Mutating a nanobody against a cyanobacterial YlxR domain protein

The nanobody covers a helical surface on a YlxR domain-containing protein from Cyanobacterium, where hydrophobic and aromatic side chains lie among acidic residues and lysines. Every complex described here is a computer model, and every binding outcome is a prediction drawn from it.

Target sequence: MRKPNKIKNYRRCISCQKIDHKSNFFRVVKNNAQQIITVDQGMGRSAYICKNVDCVAIAEKKRLAKALKTSIPSDIYQQLWQKLKETKNTVK

Starting nanobody: QVQLVESGGGLVQVGGSLRLSCVVSGSTIKYYLLGWYRQAPGKRREMVADITYTGLATYAGSVKGRFTISRDNAKKTSYLQMNNVKPEDTGVYYCRLLHDYDYWGQGTQVTVSS

This is the structural model for those sequences.
């Protein structure tokens, strides 16, 4: 079975390298025109993170700043953790 | 088995200070959130503060500026420094460990007296 050279809407987690459909990740976006960083919205350089504690923690340590090539405001990490806590509640 | 043991609760006068500790033991994953929750009689358990592995802390508005959460990853311990306590801070304080599952301690009583 041949796989296509290009897989639409699949991304790689910056923390664990898992490849999955982009809808299964948190997305952090750096908008270069406005120099702002957003979660799950916006246009620009994007980083994808699995929705689990390990991957968010690894992203917070180093991987997110590296992937977006900028310092990351603490508010962005607070948003990721809040969304993760909400996701765990709804999955249960 | 993961266990959480709180300590440091007791009686404290309004405006005083108290420091709570929570020791994590058993099988422990490296990256987990540690938190403190409280429950007053007749009320729901509410978040007080939590802290990530790297030290990013989040506080309930009612305690911001008065309480400080910290952790020592080597000792697997979480601390809640309670300053300028008020009567509404009275309750049972629970330690929480969040990863794949939630783990809760048994709680430690804090009573603020005038």
């Amino acid at each position: 079975m041949r796989k296509p050279n290009k897989i639409k809407n699949y991304r790689r987690c910056i923390s664990c390298q898992k490849i999955d459909h982009k809808s299964n990740f948190f997305r952090v976006v750096k908008n270069n025109a406005q120099q702002i960083i957003t979660v799950d919205q916006g246009m620009g350089r994007s980083a994808y993170i699995c929705k689990n504690v390990d991957c968010v923690a690894i992203a917070e340590k180093k991987r997110l700043a590296k992937a977006l090539k900028t310092s990351i405001p603490s508010d962005i990490y607070q948003q990721l953790w809040q969304k993760l806590k909400e996701t765990k509640n709804t999955v249960k | 088995q993961v266990q959480l043991v709180e300590s440091g609760g007791g009686l404290v006068q309004v405006g005083g200070s108290l420091r709570l500790s929570c020791v994590v033991s058993g099988s422990t994953i490296k990256y987990y959130l540690l938190g403190w929750y409280r429950q007053a009689p007749g009320k729901r358990r509410e978040m007080v503060a939590d802290i990530t592995y790297t030290g990013l802390a989040t506080y309930a508005g009612s305690v911001k500026g008065r309480f400080t959460i910290s952790r020592d990853n080597a000792k697997k311990t979480s601390y809640l420094q309670m300053n300028n306590v008020k009567p509404e801070d009275t309750g049972v304080y629970y330690c929480r460990l969040l990863h794949d599952y939630d783990y809760w301690g048994q709680g430690t009583q804090v009573t603020v007296s005038s």

Residues are numbered sequentially along each chain, without an antibody numbering scheme. Each round mutates the parent sequence, the best design so far, and is compared with it. All mutations are in the nanobody, whose binding loops are CDR1, CDR2 and CDR3.

1. What does T52N do in CDR2, where the threonine hydrogen-bonds to target E60 and rests against E60 and W81? Result: The predicted effect is strongly negative, and the parent sequence stays. No reliable binding pose emerges, so the new contacts are unknown. Asparagine can also donate hydrogen bonds, but its longer, flat amide may fit this spot poorly.

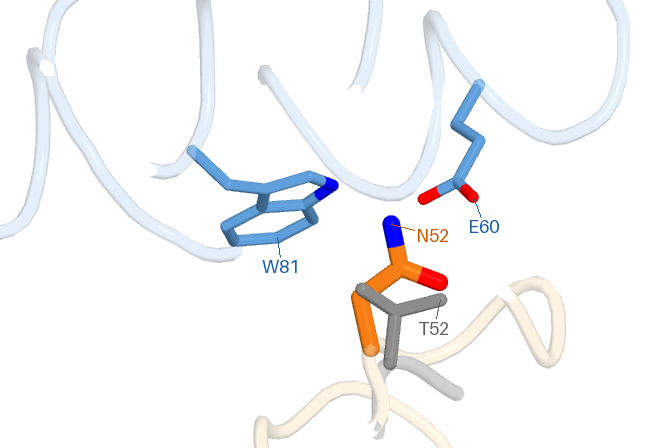
T52N overlaid on the parent pose near target E60 and W81, with the old side chain gray, the new one orange and target residues blue. In every panel, a dashed line is a polar contact in that particular model; some don't hold up in repeat predictions, and the text doesn't count them.

2. How does L56N fare, replacing a CDR2 leucine that lies against target E60, Y77 and Q78? Result: It is predicted to destabilize the complex and is dropped. The asparagine hydrogen-bonds to E60 but gives up the leucine's packing. Nonpolar coverage of this patch appears to be worth more than the added bond.

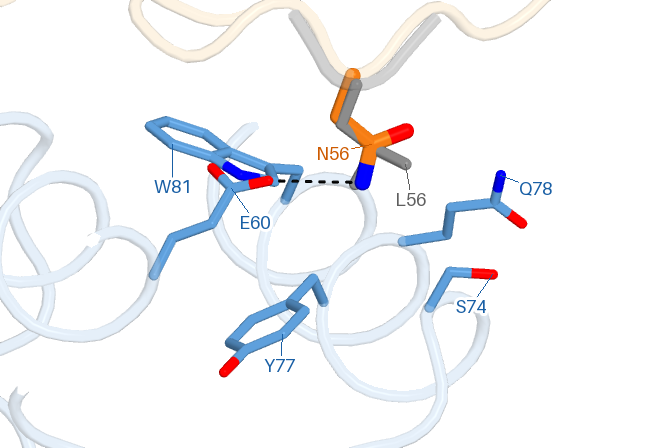
L56N beside target E60, Y77 and Q78.

3. What happens when L33R, D50Y, T54K and D100T arrive together? In CDR1, L33 touches target W81 and K85. In CDR2, D50 forms a salt bridge with target K85, while T54 hydrogen-bonds to target E60 and contacts K61. D100, in CDR3, grazes target K88. Result: The set is predicted to destabilize the complex severely and is discarded. The model finds no convincing pose. Adding positive charge and removing negative charge near target lysines could be responsible, though no single mutation can be blamed.

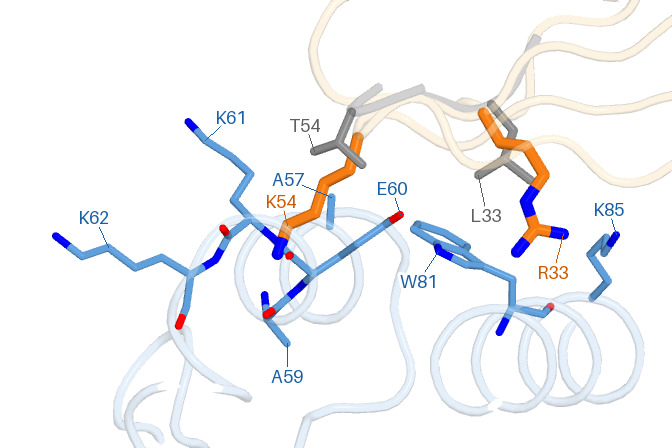
L33R and T54K overlaid on the parent pose near target E60, K61, W81 and K85.

4. What about Y53F, at a CDR2 tyrosine with no lasting contact to the target? Result: The predicted effect is positive, and this variant becomes the parent sequence. The phenylalanine, which lacks only the hydroxyl, makes no lasting contact either, so the interface does not explain the gain.

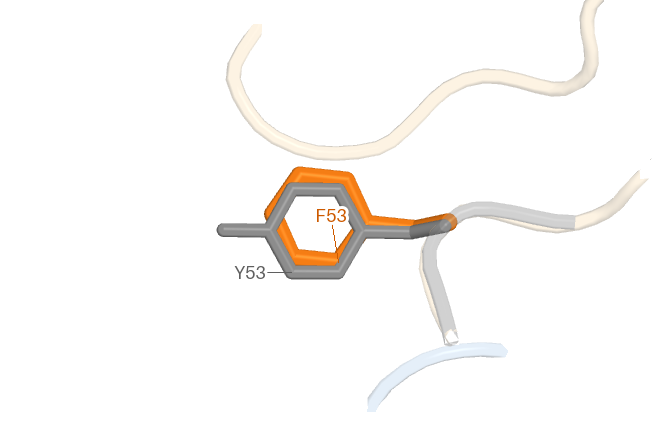
Y53F, with no target residue close enough to draw.

5. Does D50E matter, lengthening the nanobody's salt-bridge partner for target K85 by one carbon? Result: The mutation is predicted to destabilize the complex, so aspartate stays. Glutamate keeps the bridge and also leans against K85. With the charge unchanged, the cost may come from accommodating a longer, more flexible side chain.

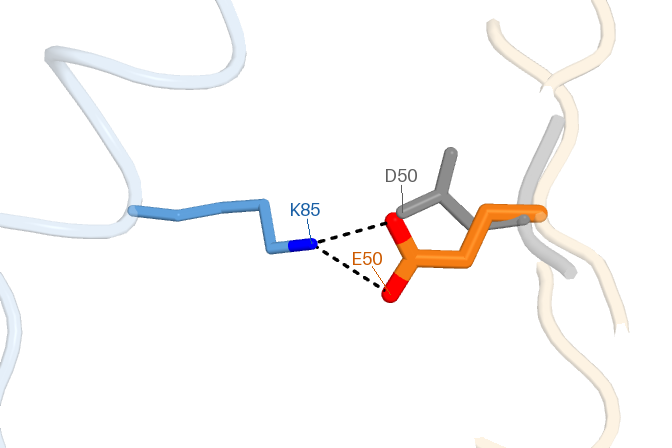
D50E beside target K85.

6. What follows from Y31R in CDR1, where the ring lies across target D54, A57 and I58? Result: The predicted effect is strongly negative, and Y31 is retained. Arginine still reaches target A57 and I58 but loses D54, despite their opposite charges. Nanobody L33 gains contact with target K85, while H99 loses a backbone hydrogen bond to target K88. A flexible, charged chain probably covers this helix face less well than a ring.

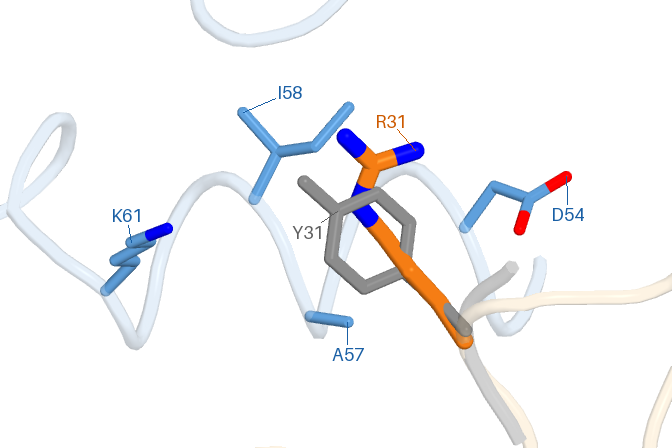
Y31R near target D54, A57, I58 and K61.

7. How does the complex respond to H99L in CDR3? The histidine touches target V53 and D54, hydrogen-bonds to D54 and has a backbone hydrogen bond to target K88. Result: A large destabilization is predicted, and the mutation is dropped. The pose shifts, with leucine against target V53, L84, K85 and K88. Nanobody D100 moves onto target N52 and V53, and nanobody T52 loses its hydrogen bond to target E60. Leucine cannot bond to D54, a link that may help hold the nanobody in register.

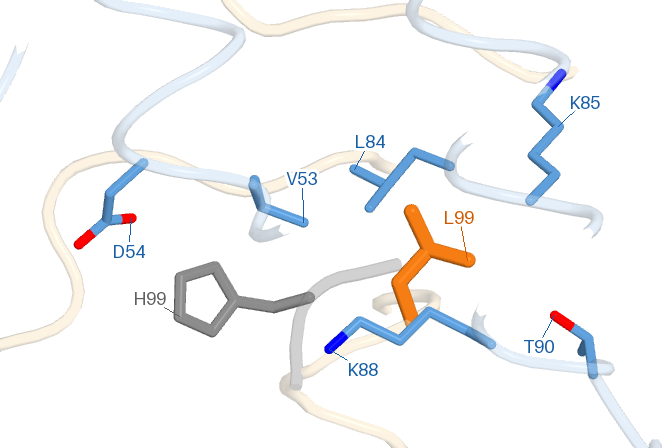
H99L among target V53, D54, L84, K85 and K88.

8. What does Y31L do, putting an aliphatic side chain where the tyrosine meets target D54, A57 and I58? Result: This is predicted to destabilize the complex greatly, leaving the parent sequence unchanged. Leucine finds no stable contact, and the nanobody settles differently: its Y32 engages target V53 and D54, while its H99 loses the bond to D54. Taken with Y31R, this suggests that tyrosine's broad, flat shape matters more than length or hydrophobicity alone.

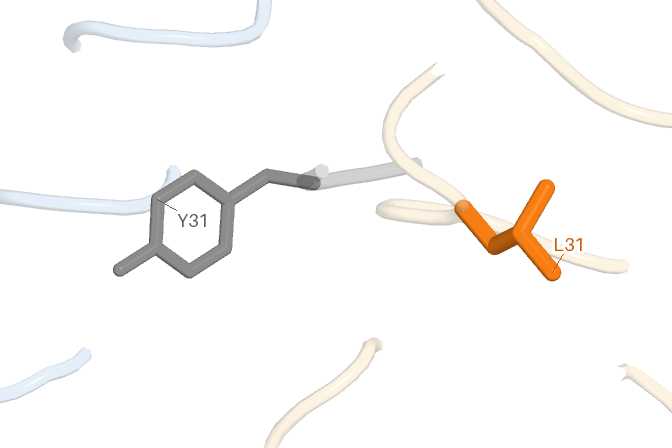
Y31L, with the old nanobody overlaid on the new pose and no target residue close enough to draw.

9. How does L33M fare, exchanging the branched CDR1 side chain on target W81 for an unbranched one? Result: The predicted effect is negative, so leucine stays. Methionine still touches W81, but nanobody L56 loses contact with target E60. The more compact leucine may seat the loops better.

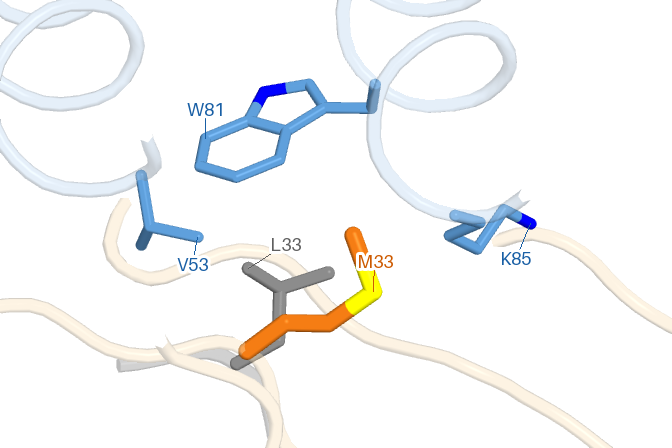
L33M near target V53, W81 and K85.

10. What comes of R96N at the base of CDR3, where the arginine only brushes target T90? Result: It is predicted to stabilize the complex and joins the parent sequence. The asparagine has no persistent target contact, while nanobody L33 gains one with target K85. Removing a positive charge near a lysine-rich stretch of the target may help, although the contacts do not establish this.

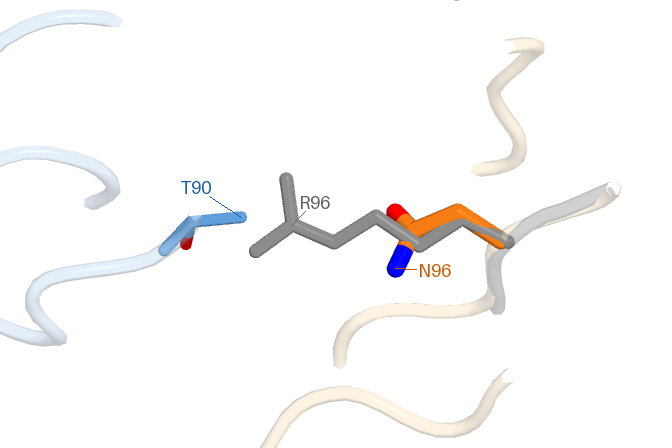
R96N near target T90.

11. And D102A, which removes a CDR3 charge that has no regular partner on the target? Result: The predicted stability is about the same, and the mutation is not carried forward here. Alanine also stays clear of the target. Nanobody D100 loses a backbone hydrogen bond to target K88, apparently at little cost.

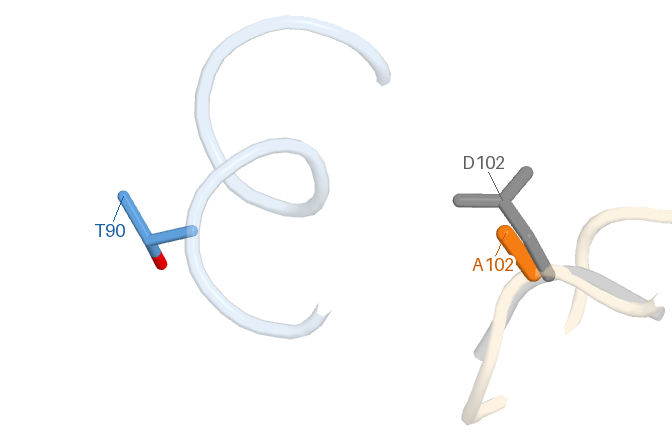
D102A near target T90.

12. What does L56S do in CDR2, where the leucine covers target Y77 and Q78? Result: The predicted effect is strongly negative, and L56 remains. Serine only skims target E60 and Q78. Nanobody L33 picks up target V53, but nanobody T52 loses its hold on E60, and nanobody T54 parts from target K61. As with asparagine, a polar replacement leaves the patch uncovered, and the smaller serine seems to loosen the neighboring loop too.

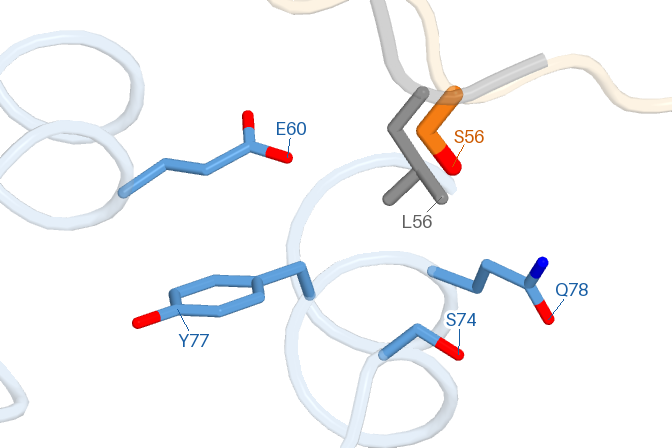
L56S near target E60, Y77 and Q78.

13. How does T52N fare now that the parent sequence carries Y53F and R96N? The threonine still bonds to target E60 and touches E60 and W81. Result: Again it is predicted to destabilize the complex greatly and is dropped. This time a pose is available, with asparagine bonding to E60 and touching W81. Nanobody D50 gains packing with target K85, but nanobody Y31 and T54 lose target D54 and K61, respectively. The amide perhaps keeps its bond at the expense of the surrounding fit.

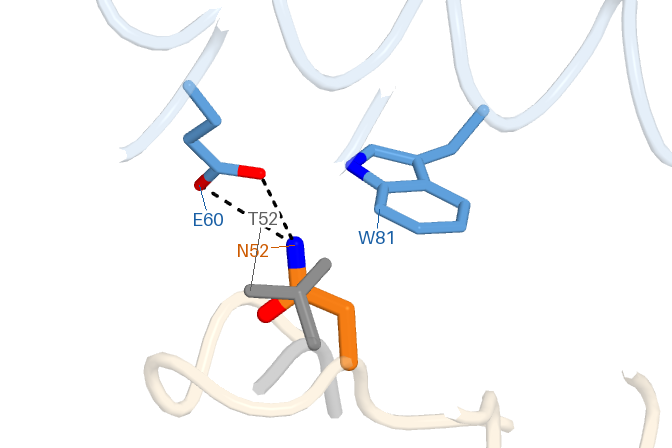
T52N beside target E60 and W81.

14. What is the effect of Y101D, at a CDR3 tyrosine without a consistent target contact? Result: The prediction is essentially unchanged, and the parent sequence stands. Aspartate does not engage the target either, which probably explains why so different a side chain is tolerated.

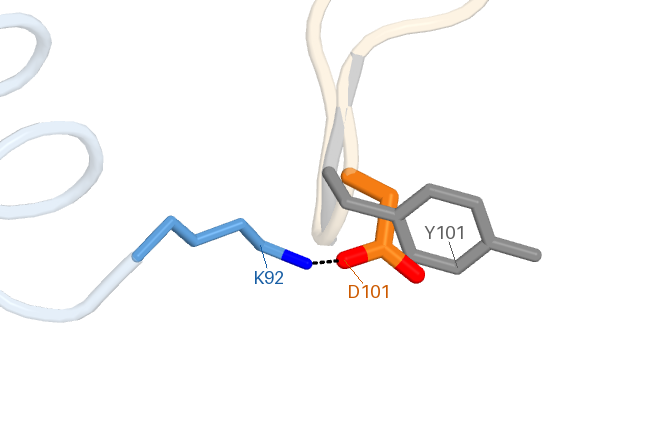
Y101D near target K92.

15. What do Y32M, L56T, A57L and H99W do together? In CDR1, Y32 grazes target V53. In CDR2, L56 covers target Y77 and Q78, and nanobody A57 has a backbone hydrogen bond to Q78. H99, in CDR3, touches target V53 and bonds to D54. Result: The predicted effect is strongly negative, and none is kept. No trustworthy pose is found. Positions 56 and 99 were sensitive to single mutations, making them plausible but unproven causes.

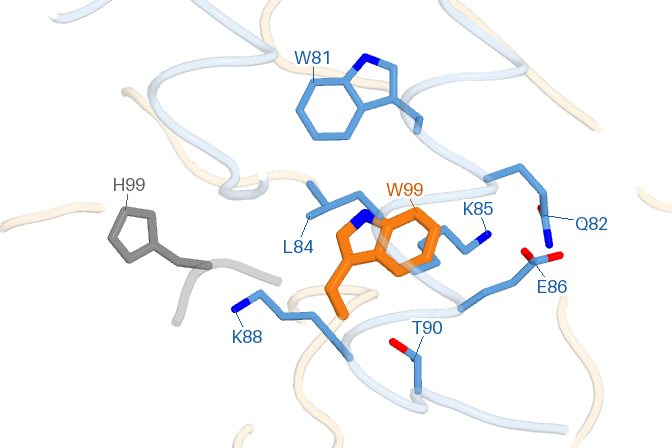
H99W overlaid on the parent pose near target L84, K85 and K88.

16. What about I29L, Y32G, T52S and D102A as a group? In CDR1, I29 has no lasting target contact and Y32 brushes target V53. T52 bonds to target E60 and touches E60 and W81, while D102 has no regular target partner. Result: The combination is predicted to stabilize the complex and becomes the parent sequence. Serine keeps the E60 bond and the W81 contact, glycine still skims V53, and nanobody L29 and A102 stay unengaged. Nanobody Y31 lets go of target K61, and D100 loses its backbone bond to target K88. Less bulk at 32 and 52 may ease the fit, but the credit cannot be divided; D102A alone was neutral.

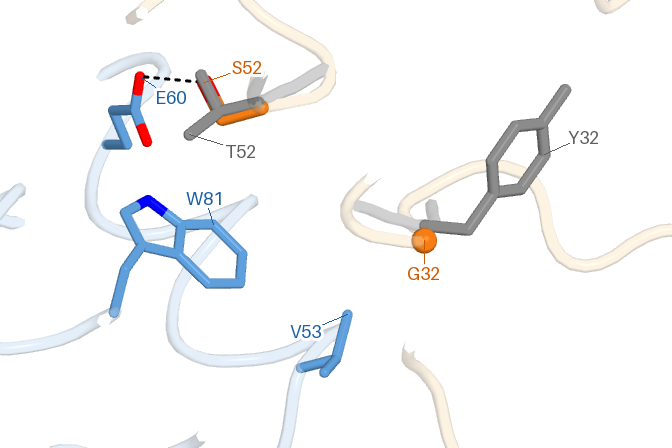
T52S and Y32G near target V53, E60 and W81.

17. How do G32D, S52E, L56F and L98I fare together? Nanobody G32 skims target V53, S52 bonds to target E60 and touches W81, and L56 covers target E60, Y77 and Q78. L98, in CDR3, lies against target V53, K85 and K88. Result: A large destabilization is predicted, and the set is rejected. The model yields no dependable pose. Glutamate at 52 could repel target E60, although any of these mutations may contribute.

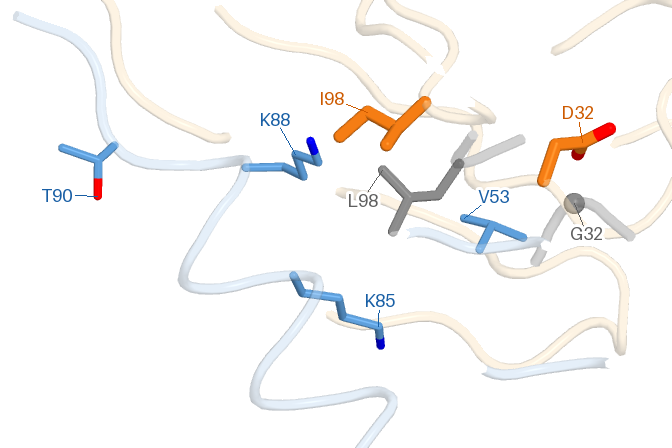
L98I and G32D near target V53, K85 and K88.

18. What happens when L29I, G32Y, N96R and A102D restore their starting residues? Of the side chains or positions being changed, only G32 is in light contact with the target, at V53. Result: The predicted effect is strongly negative, so the parent sequence holds. Nanobody Y32, R96 and D102 graze target V53, K85 and N89, respectively, and I29 stays unengaged. Nanobody Y31 regains target K61, but L98 loses target V53. Since S52 is still present, these peripheral positions appear to matter as a group, consistent with the predicted benefit of R96N alone.

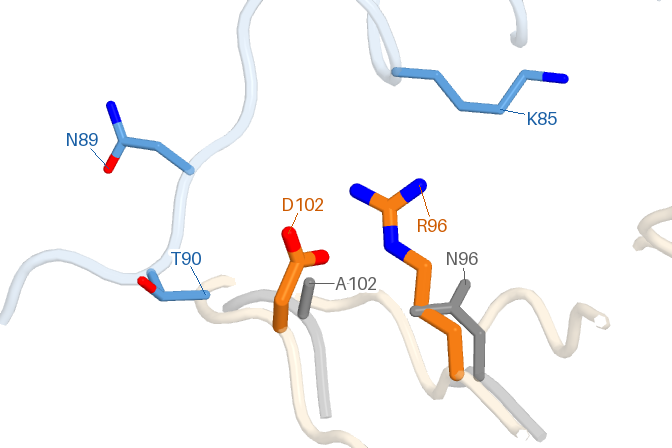
A102D and N96R near target K85, N89 and T90.

The best design is the one from round 16, carrying I29L, Y32G, T52S, Y53F, R96N and D102A. It is predicted to form a much more stable complex than the starting nanobody, and its interface is modeled with confidence.

Final nanobody: QVQLVESGGGLVQVGGSLRLSCVVSGSTLKYGLLGWYRQAPGKRREMVADISFTGLATYAGSVKGRFTISRDNAKKTSYLQMNNVKPEDTGVYYCNLLHDYAYWGQGTQVTVSS

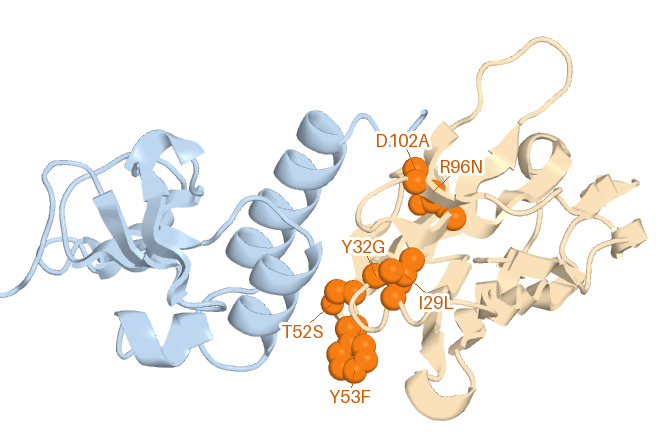
The whole final complex, with the target pale blue, the nanobody pale orange and side chains that differ from the start as orange spheres.

What does this target want from a binder? The predictions favor tyrosine at nanobody position 31 across target D54, A57 and I58, leucine at 33 against target W81, and leucine at 56 over target Y77 and Q78. For polar links, they favor the short aspartate at 50 for target K85, a small hydroxyl side chain at 52 for target E60, and histidine at 99 for target D54. Nanobody T54, also bonded to E60, and L98, against target V53, K85 and K88, complete the side-chain interface, though neither was mutated alone. At the edges, phenylalanine at 53 and neutral asparagine at 96 are favored, while 101 and 102 tolerate the changes tried. The predictions argue against polar residues at 56, asparagine at 52, longer side chains at 33 and 50, and giving up the rings at 31 and 99.